The target is a PorT family protein from Flavobacteriaceae.

Target sequence: MKYFFIVISTIVLSSSVSAQMTHGFELGANLMSSNFDIDNQEIDTKTAVGPRGGYVGEYNLNESVFLRGAALFMQKGFKFENENWVINSIDVPISIGYSTKISSDKLKWFIDAGASIEFNTKATTRIDDETVELIIGKEEGDIKSTSSGISFGTGLEFASLLKFRANYYTGLTNMINTSGSDNWKNQYIGLSLNFLFRK

Starting binder sequence: SKEKVKRLREAFEKFKKEFEENPSEDYKETALKFLKVLAKSPKVNSLKAVFGYILIRKELEESNSEEVIKKAIELIEKELEKLEQ

Predicted complex (target, then binder):
Amino acid sequence: MKYFFIVISTIVLSSSVSAQMTHGFELGANLMSSNFDIDNQEIDTKTAVGPRGGYVGEYNLNESVFLRGAALFMQKGFKFENENWVINSIDVPISIGYSTKISSDKLKWFIDAGASIEFNTKATTRIDDETVELIIGKEEGDIKSTSSGISFGTGLEFASLLKFRANYYTGLTNMINTSGSDNWKNQYIGLSLNFLFRK
Amino acid sequence: SKEKVKRLREAFEKFKKEFEENPSEDYKETALKFLKVLAKSPKVNSLKAVFGYILIRKELEESNSEEVIKKAIELIEKELEKLEQ
Repeated sequence: MKYFFIVISTIVLSSSVSAQMTHGFELGANLMSSNFDIDNQEIDTKTAVGPRGGYVGEYNLNESVFLRGAALFMQKGFKFENENWVINSIDVPISIGYSTKISSDKLKWFIDAGASIEFNTKATTRIDDETVELIIGKEEGDIKSTSSGISFGTGLEFASLLKFRANYYTGLTNMINTSGSDNWKNQYIGLSLNFLFRK
Repeated sequence: SKEKVKRLREAFEKFKKEFEENPSEDYKETALKFLKVLAKSPKVNSLKAVFGYILIRKELEESNSEEVIKKAIELIEKELEKLEQ
């Protein structure tokens, strides 16, 4: 219930800010890994690949500075013993960015930085070719239902229609509910295409 | 259910007794069955139970030692106690 209201409120606020606001969608993938520590031992994890995608909105404050907001499906996690450990989430990132022309009126380079609030909907791994759901909840050892992180992005924009974006994300939240030392923090390099709609 | 948890506890106590009496026998499959049932239980499929299963399975593939079986028994006991609460 709460997360639906938060997502809906974000969409409404984005709509009410500008009639000229650029809207679009994003498709891409995360090259994802995690810092993962259990029972005071740092676990040797490997990079996994997960999808990302959803809606993006941008608002130009001037010719160079913009705000970016999105509602994205995300996978985050890592690979261990040839199996992916994944958290599926709905992420609501908010960023400020700077863009500038690099060779023509149709080609711009940009950078952005921001933070996200994330709503974790499912956590899974596999045992003996069977999918196992990990508990999301509030008790000791559960995976947290909400989280946050920060991101830095860069890329190219073509003709105000298409962006190629790369971003580095690092999570601020230990995904494990614990009073102890167990730790799971996510990070990724995202690669995405943003398809933009104007007027 | 409470009845299923009681049956699981009874089976586990039998397994522990067999191990204590004949520790050199092969208990790999039995220990992994208990751990898999616990890791897939709605109340117990915690991150630690699932991770523990994977680590113990890996150690048992490298060695079928008495020490690894003891580790499995300790993890089974810990997770079964959660079900009994």

All structures and binding outcomes here are computed predictions, not measurements.

## Mutant 1: S46P+R57E

The starting design is the first baseline. Its loop residue S46 grazes target L134 and I135, and R57, in helix 3, forms a salt bridge with target D128. Does S46P+R57E reduce binding?

Result: Yes, predicted binding falls, and the baseline stays. P46 settles against L134 and I135, but E57 has no lasting target contact. Losing the salt bridge may outweigh the added hydrophobic contact, though neither replacement is tested alone.

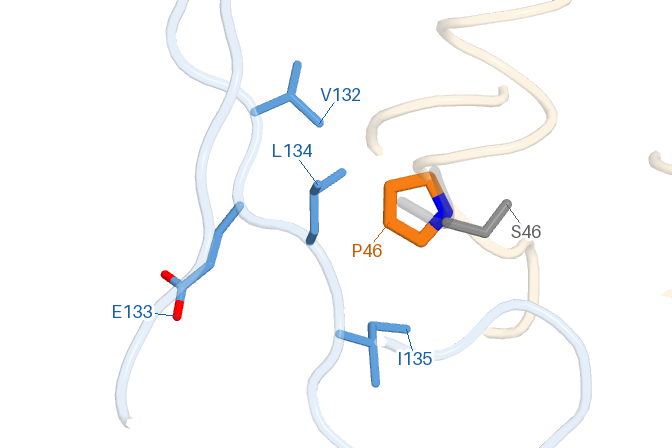
S46P near target L134 and I135, with the old side chain gray, the new one orange and target residues blue. Only one of the repeated predictions is pictured each time, with dashes for its possible hydrogen bonds; the description keeps to bonds found in a majority of the models.

## Mutant 2: F51M

Binder F51, in helix 3, rests on a hydrophobic patch formed by target F36, I38, I43, F80 and W85. Would F51M make a stronger or a weaker candidate?

Result: Neither; the prediction is about equivalent, so F51 stays. Methionine keeps F36, F80 and W85 but misses I38 and I43. A flexible nonpolar chain apparently can stand in for the ring.

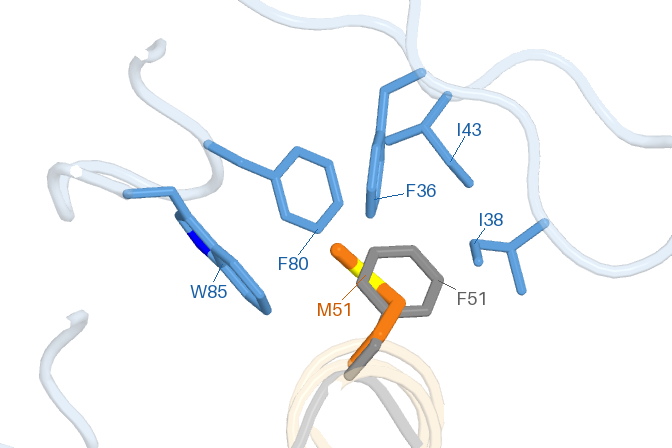
F51M with target F36, I38, I43, F80 and W85.

## Mutant 3: K40R

Binder K40, in helix 2, makes a salt bridge with target E130. Could K40R cost the binder some grip?

Result: No, the predicted grip stays much as before, and K40 is retained. Arginine forms the same bridge, which probably explains the tie.

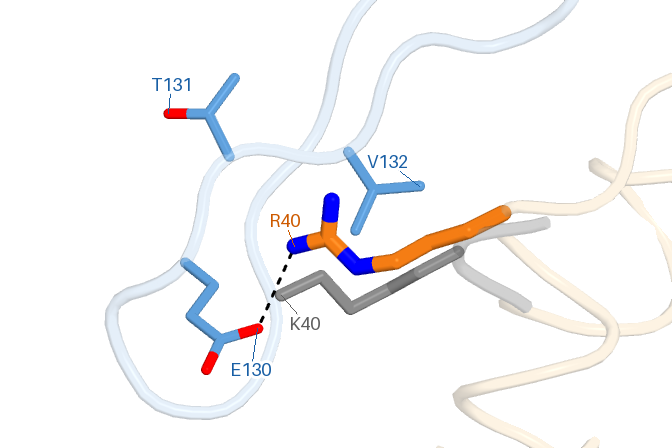
K40R beside target E130, T131 and V132.

## Mutant 4: L47A+E59Q

In binder helix 3, L47 lies against target F36, W85, I176 and W184, while E59 has no lasting target contact. Is L47A+E59Q a gain-of-affinity change?

Result: Yes, predicted affinity improves greatly, and this becomes the baseline. A47 touches target I143, and the backbones of binder A47 and K48 both hydrogen-bond to the backbone of target G141. Binder S46 also meets G141, although binder Y53 loses its hydrogen bond to target D128.

The smaller side chain plausibly lets the target's G141 loop approach the start of helix 3. Q59 still stays clear of the target, making L47A the likelier cause, but the two are not separated.

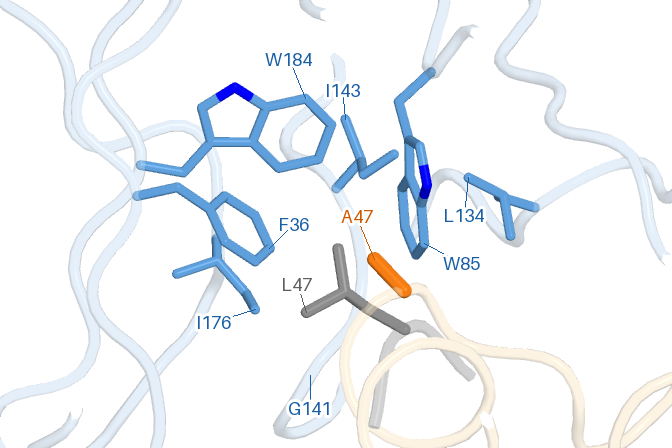
L47A among target F36, W85, G141, I143, I176 and W184.

## Mutant 5: K40E+N45G

Binder K40 now touches target I127 as well as pairing with E130. Binder N45, in the loop before helix 3, touches target V132, hydrogen-bonds through its side chain to the E133 backbone, and shares a backbone hydrogen bond with I135. Would K40E+N45G count as affinity maturation?

Result: No, predicted affinity erodes sharply, and both replacements are dropped. E40 puts negative charge near E130. G45 makes backbone bonds with E133 and I135 but has no side chain to anchor it, and may loosen the loop. This mutant alone cannot apportion the loss.

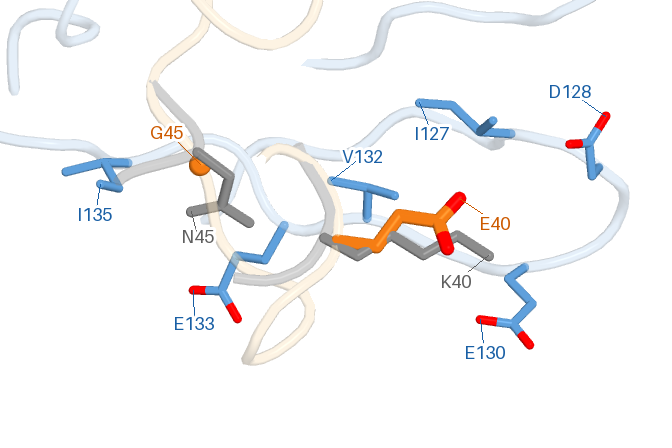
K40E+N45G near target I127, E130, V132, E133 and I135.

## Mutant 6: K48N

Binder K48, in helix 3, forms salt bridges with target D39 and D182 and lies against target G141, bonding to it backbone to backbone. Quick check on K48N: gain, loss or wash?

Result: A large predicted loss, so K48 stays. N48 only brushes target E140, G141 and D182, and neighboring binder residues lose contacts too. A short, neutral side chain seems a poor match for this acidic region.

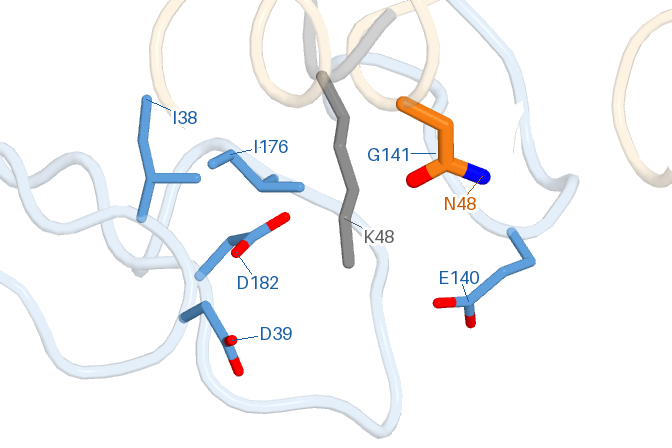
K48N with target D39, E140, G141 and D182.

## Mutant 7: N45R+A47G

Binder N45 holds target V132, E133 and I135, while A47 bonds to target G141 and touches I143. Does N45R+A47G reduce binding?

Result: Yes, predicted binding drops, and the baseline stands. Both new residues make only glancing contact, and binder K48 loses its links to target D39 and the G141 backbone. Arginine may be too long to replace asparagine, and glycine may destabilize the start of the helix. Either could be responsible.

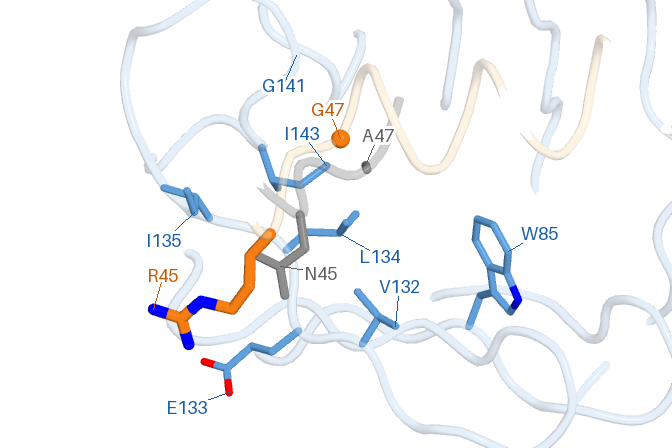
N45R+A47G near target E133, I135, G141 and I143.

## Mutant 8: F51A+Y53R

Binder F51 covers the hydrophobic patch around target F80 and W85, and Y53, also in helix 3, leans on target I127. Would F51A+Y53R be a stronger or a weaker candidate?

Result: Neither; it is predicted to be about equivalent and is not adopted. A51 reaches only target F36 and I38, and R53 makes no lasting contact. New contacts may compensate: binder A47 meets target W184, binder I54 meets target I127, and binder L55 meets target I43.

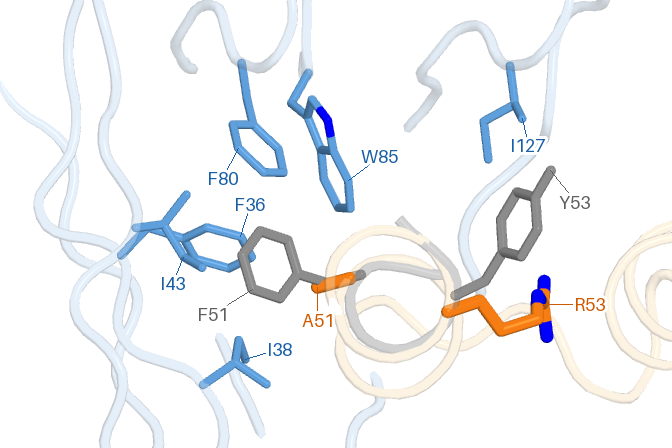
F51A+Y53R with target F36, I38, F80, W85 and I127.

## Mutant 9: N45P+L55A

Binder N45 hydrogen-bonds to target E133 and I135, while L55, in helix 3, skims target Q41, I43 and F80. Could N45P+L55A cost the binder some grip?

Result: Yes, the predicted grip loosens greatly, and neither replacement is kept. P45 retains V132 and I135 but loses the E133 bond, and A55 falls out of contact. The backbone bonds from binder A47 and K48 to target G141 also vanish. Proline may distort the loop leading into helix 3, though L55A could contribute.

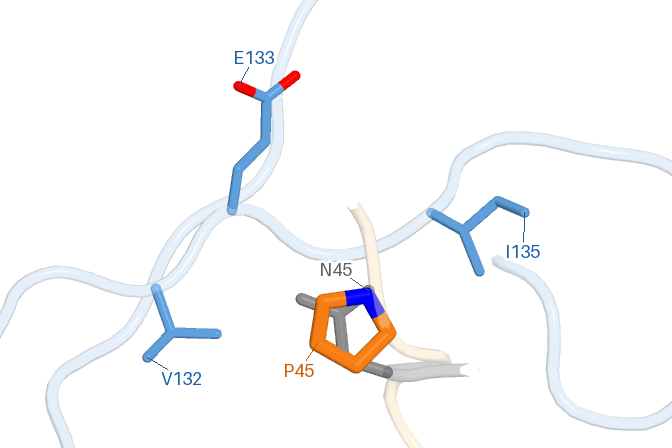
N45P beside target V132, E133 and I135.

## Mutant 10: K40E

Binder K40 touches target I127 and pairs with E130. Is K40E on its own a gain-of-affinity substitution?

Result: No, predicted affinity is essentially unchanged, and K40 stays. E40 gives up the salt bridge and only grazes target I127 and V132. The bridge therefore looks dispensable, which points to N45G, alone or in combination, as the trouble in mutant 5.

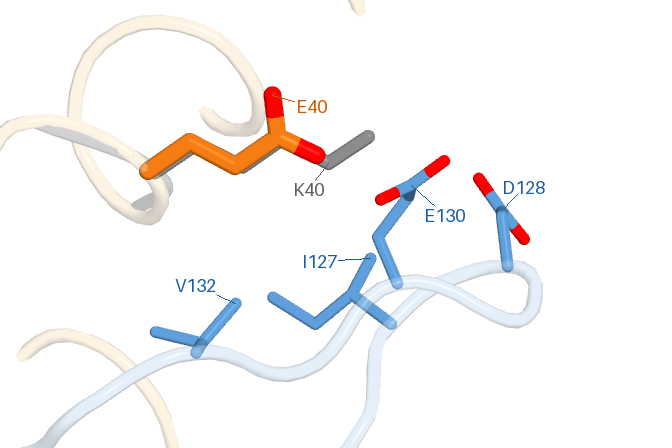
K40E near target I127, E130 and V132.

## Mutant 11: A47G+K48E

Binder A47 and K48 both bond to the target G141 backbone. A47 also touches target I143, and K48 pairs with target D39 and D182. Would A47G+K48E count as affinity maturation?

Result: No, predicted affinity erodes badly, and the baseline holds. The binder shifts on the target. G47 keeps its G141 bond but loses I143, while E48 loses the salt bridges and sits near target E140. Charge repulsion is a likely cause, although the glycine may add to it.

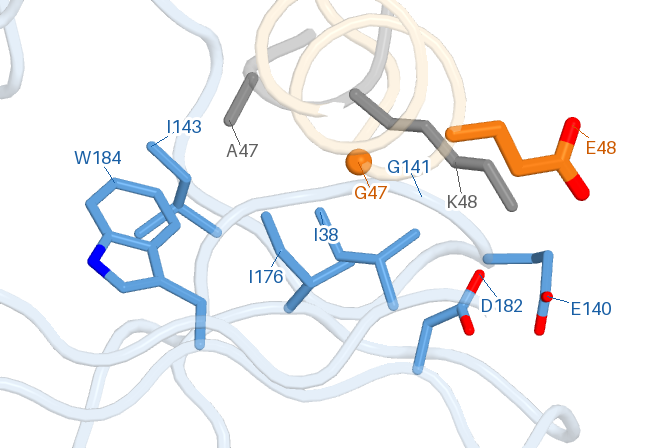
A47G+K48E with target E140, G141, I143 and D182.

## Mutant 12: F51M

In the baseline carrying L47A+E59Q, binder F51 still rests on target F36, I38, I43, F80 and W85. Quick check on F51M in this setting: gain, loss or wash?

Result: A predicted gain, and this becomes the baseline. M51 keeps all of the ring's partners and adds target F78. Binder K48 now touches target I38, and binder L55 sits against target I43. The same replacement was neutral in mutant 2, so the earlier changes may have seated the helix where methionine fits better.

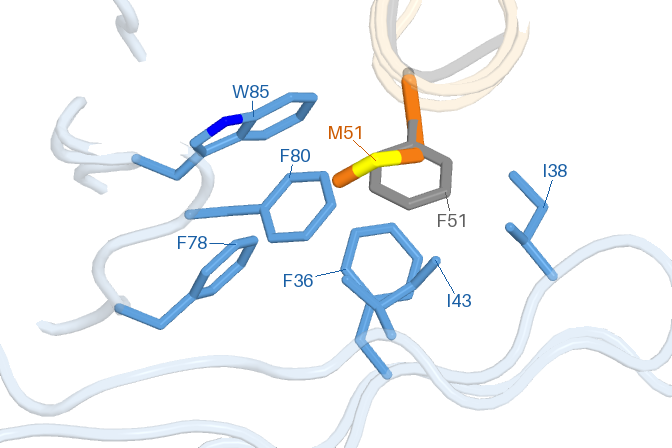
F51M with target F36, I38, I43, F78, F80 and W85.

## Mutant 13: K40W+K48Y

Binder K40 contacts target I127 and E130. Binder K48 now forms salt bridges with target D39, E140 and D182, besides contacting I38 and G141. Does K40W+K48Y reduce binding?

Result: Yes, predicted binding falls steeply, and the mutant is set aside. The binder cannot be placed reliably on the target, so there are no new contacts to interpret. Since position 40 has tolerated other replacements, losing K48 is the stronger suspect.

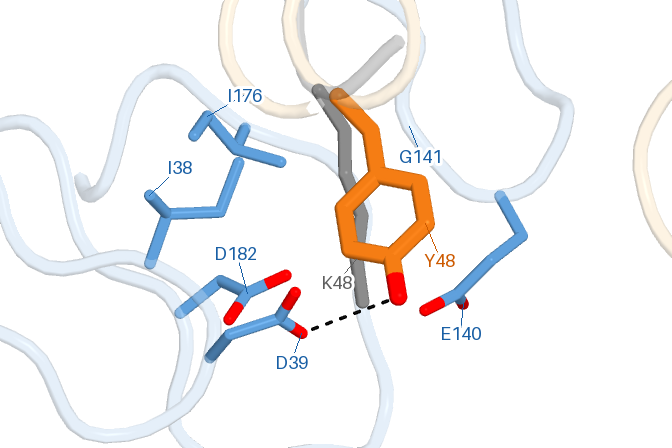
K48Y near target D39, E140, G141 and D182.

## Mutant 14: N45T

Binder N45 touches target V132 and hydrogen-bonds to the backbones of E133 and I135. Would N45T make a stronger or a weaker candidate?

Result: Much weaker by prediction, so N45 stays. T45 preserves the V132 contact and the I135 bond but loses the bond to E133. Glycine, arginine and proline also lacked that side-chain bond, suggesting that asparagine's amide has the reach and geometry this site needs.

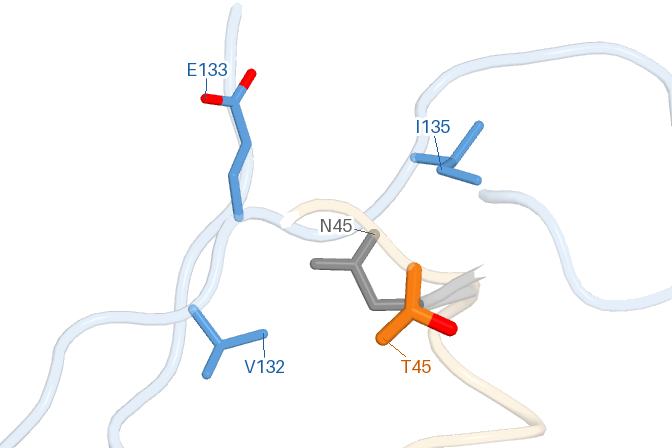
N45T beside target V132, E133 and I135.

## Mutant 15: A47V

Binder A47 touches target I143 and bonds to the G141 backbone. Could A47V cost the binder some grip?

Result: Yes, the predicted grip loosens greatly, and A47 is retained. V47 contacts target F36, I143 and W184, but the G141 bond disappears, as does the bond from binder N45 to target I135. Like the original leucine, valine seems to gain hydrophobic contact at the price of close backbone pairing.

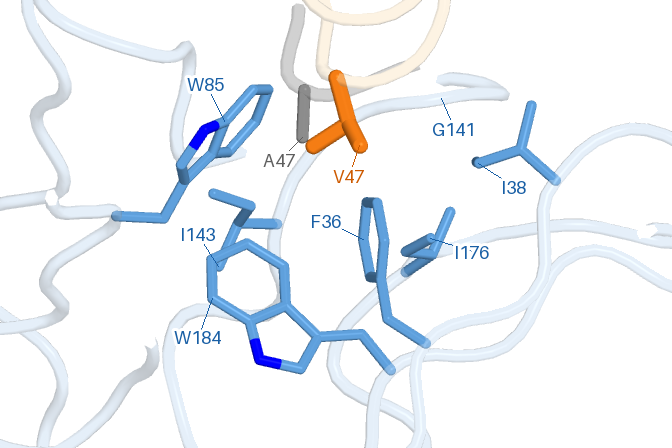
A47V among target F36, G141, I143 and W184.

## Mutant 16: K48Y

Binder K48 pairs with target D39, E140 and D182 and contacts I38 and G141. Is K48Y alone a gain-of-affinity substitution?

Result: No, predicted affinity drops sharply, and K48 stays. Y48 lies against target I38 and G141 and hydrogen-bonds to E140, T178 and D182. However, the salt bridges are gone, and neither binder residue 47 nor 48 bonds to the G141 backbone. Neutral hydrogen bonds apparently cannot make up for this, and K48Y could account for much of the loss in mutant 13.

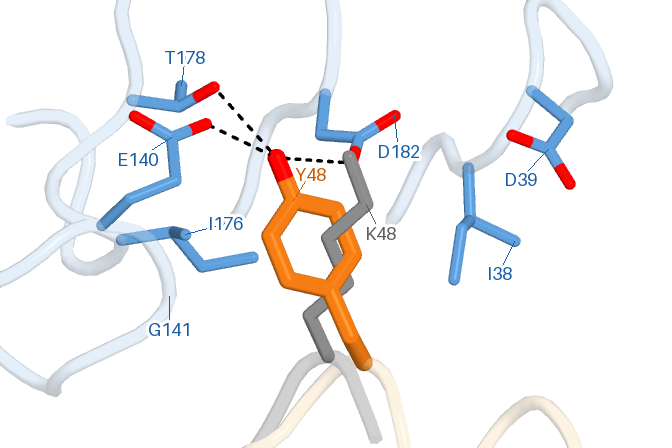
K48Y with target I38, E140, G141, T178 and D182.

## Mutant 17: A39G+Y53E

Binder A39, in helix 2, lightly touches target I127 and V132, and binder Y53 leans on I127. Would A39G+Y53E count as affinity maturation?

Result: No, predicted affinity erodes, and the baseline stands. G39 loses contact and E53 only grazes I127. Binder K40 lets go of target I127 and E130, and binder N45 loses its bond to target E133. Glycine may weaken helix 2, and glutamate suits a hydrophobic partner poorly, but their effects are not separated.

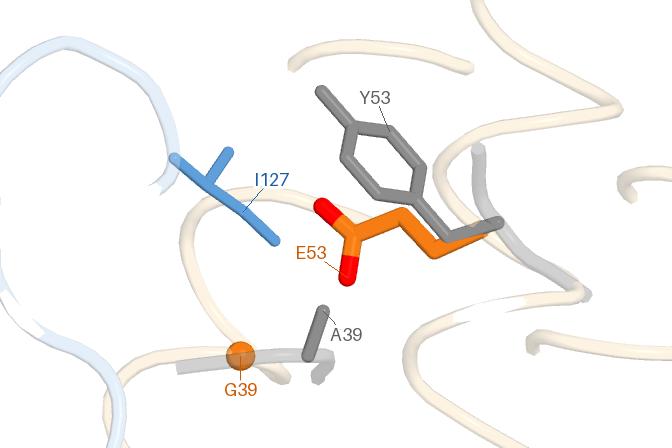
A39G+Y53E near target I127.

## What the target wants

The best design is mutant 12, carrying L47A+F51M+E59Q. It is predicted to bind far better than the starting design, with a confidently modelled interface.

Final binder sequence: SKEKVKRLREAFEKFKKEFEENPSEDYKETALKFLKVLAKSPKVNSAKAVMGYILIRKQLEESNSEEVIKKAIELIEKELEKLEQ

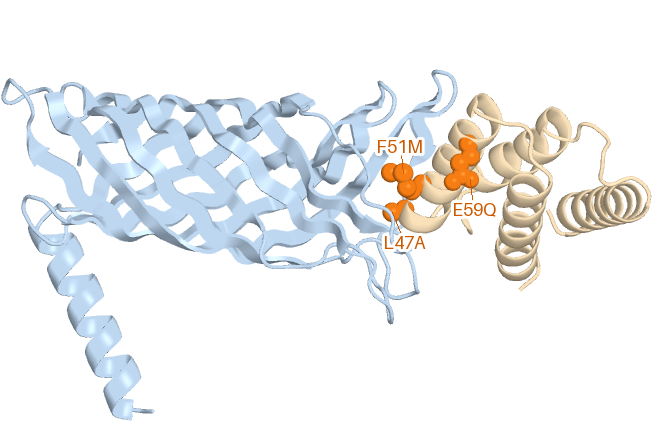
The whole final complex, with the target pale blue, the binder pale orange and side chains that differ from the start as orange spheres.

The predictions favor an interface built around the binder's loop and the start of helix 3. Position 45 does best as asparagine, bonding to the target backbone at E133 and I135. Position 47 does best as alanine, apparently small enough to allow backbone pairing with target G141. Position 48 favors lysine, whose long, positive side chain reaches target D39, E140 and D182.

Further along helix 3, methionine at 51 is favored against the target's hydrophobic patch of F36, I38, I43, F78, F80 and W85, though its advantage appears only after L47A+E59Q. Nonpolar binder residues V50, I54 and L55 flank it. At the edges, binder K36 and K58 pair with target D128 and E81, but these pairs are not tested directly. Binder position 40 tolerates either charge.

The predictions argue against replacing binder N45, enlarging A47, or putting a neutral or acidic residue at 48. Glycine at 39 or 47 appears only in paired replacements predicted to bind less well, so it deserves caution. Added hydrophobic contact is not favored when it costs the backbone hydrogen bonds to the target.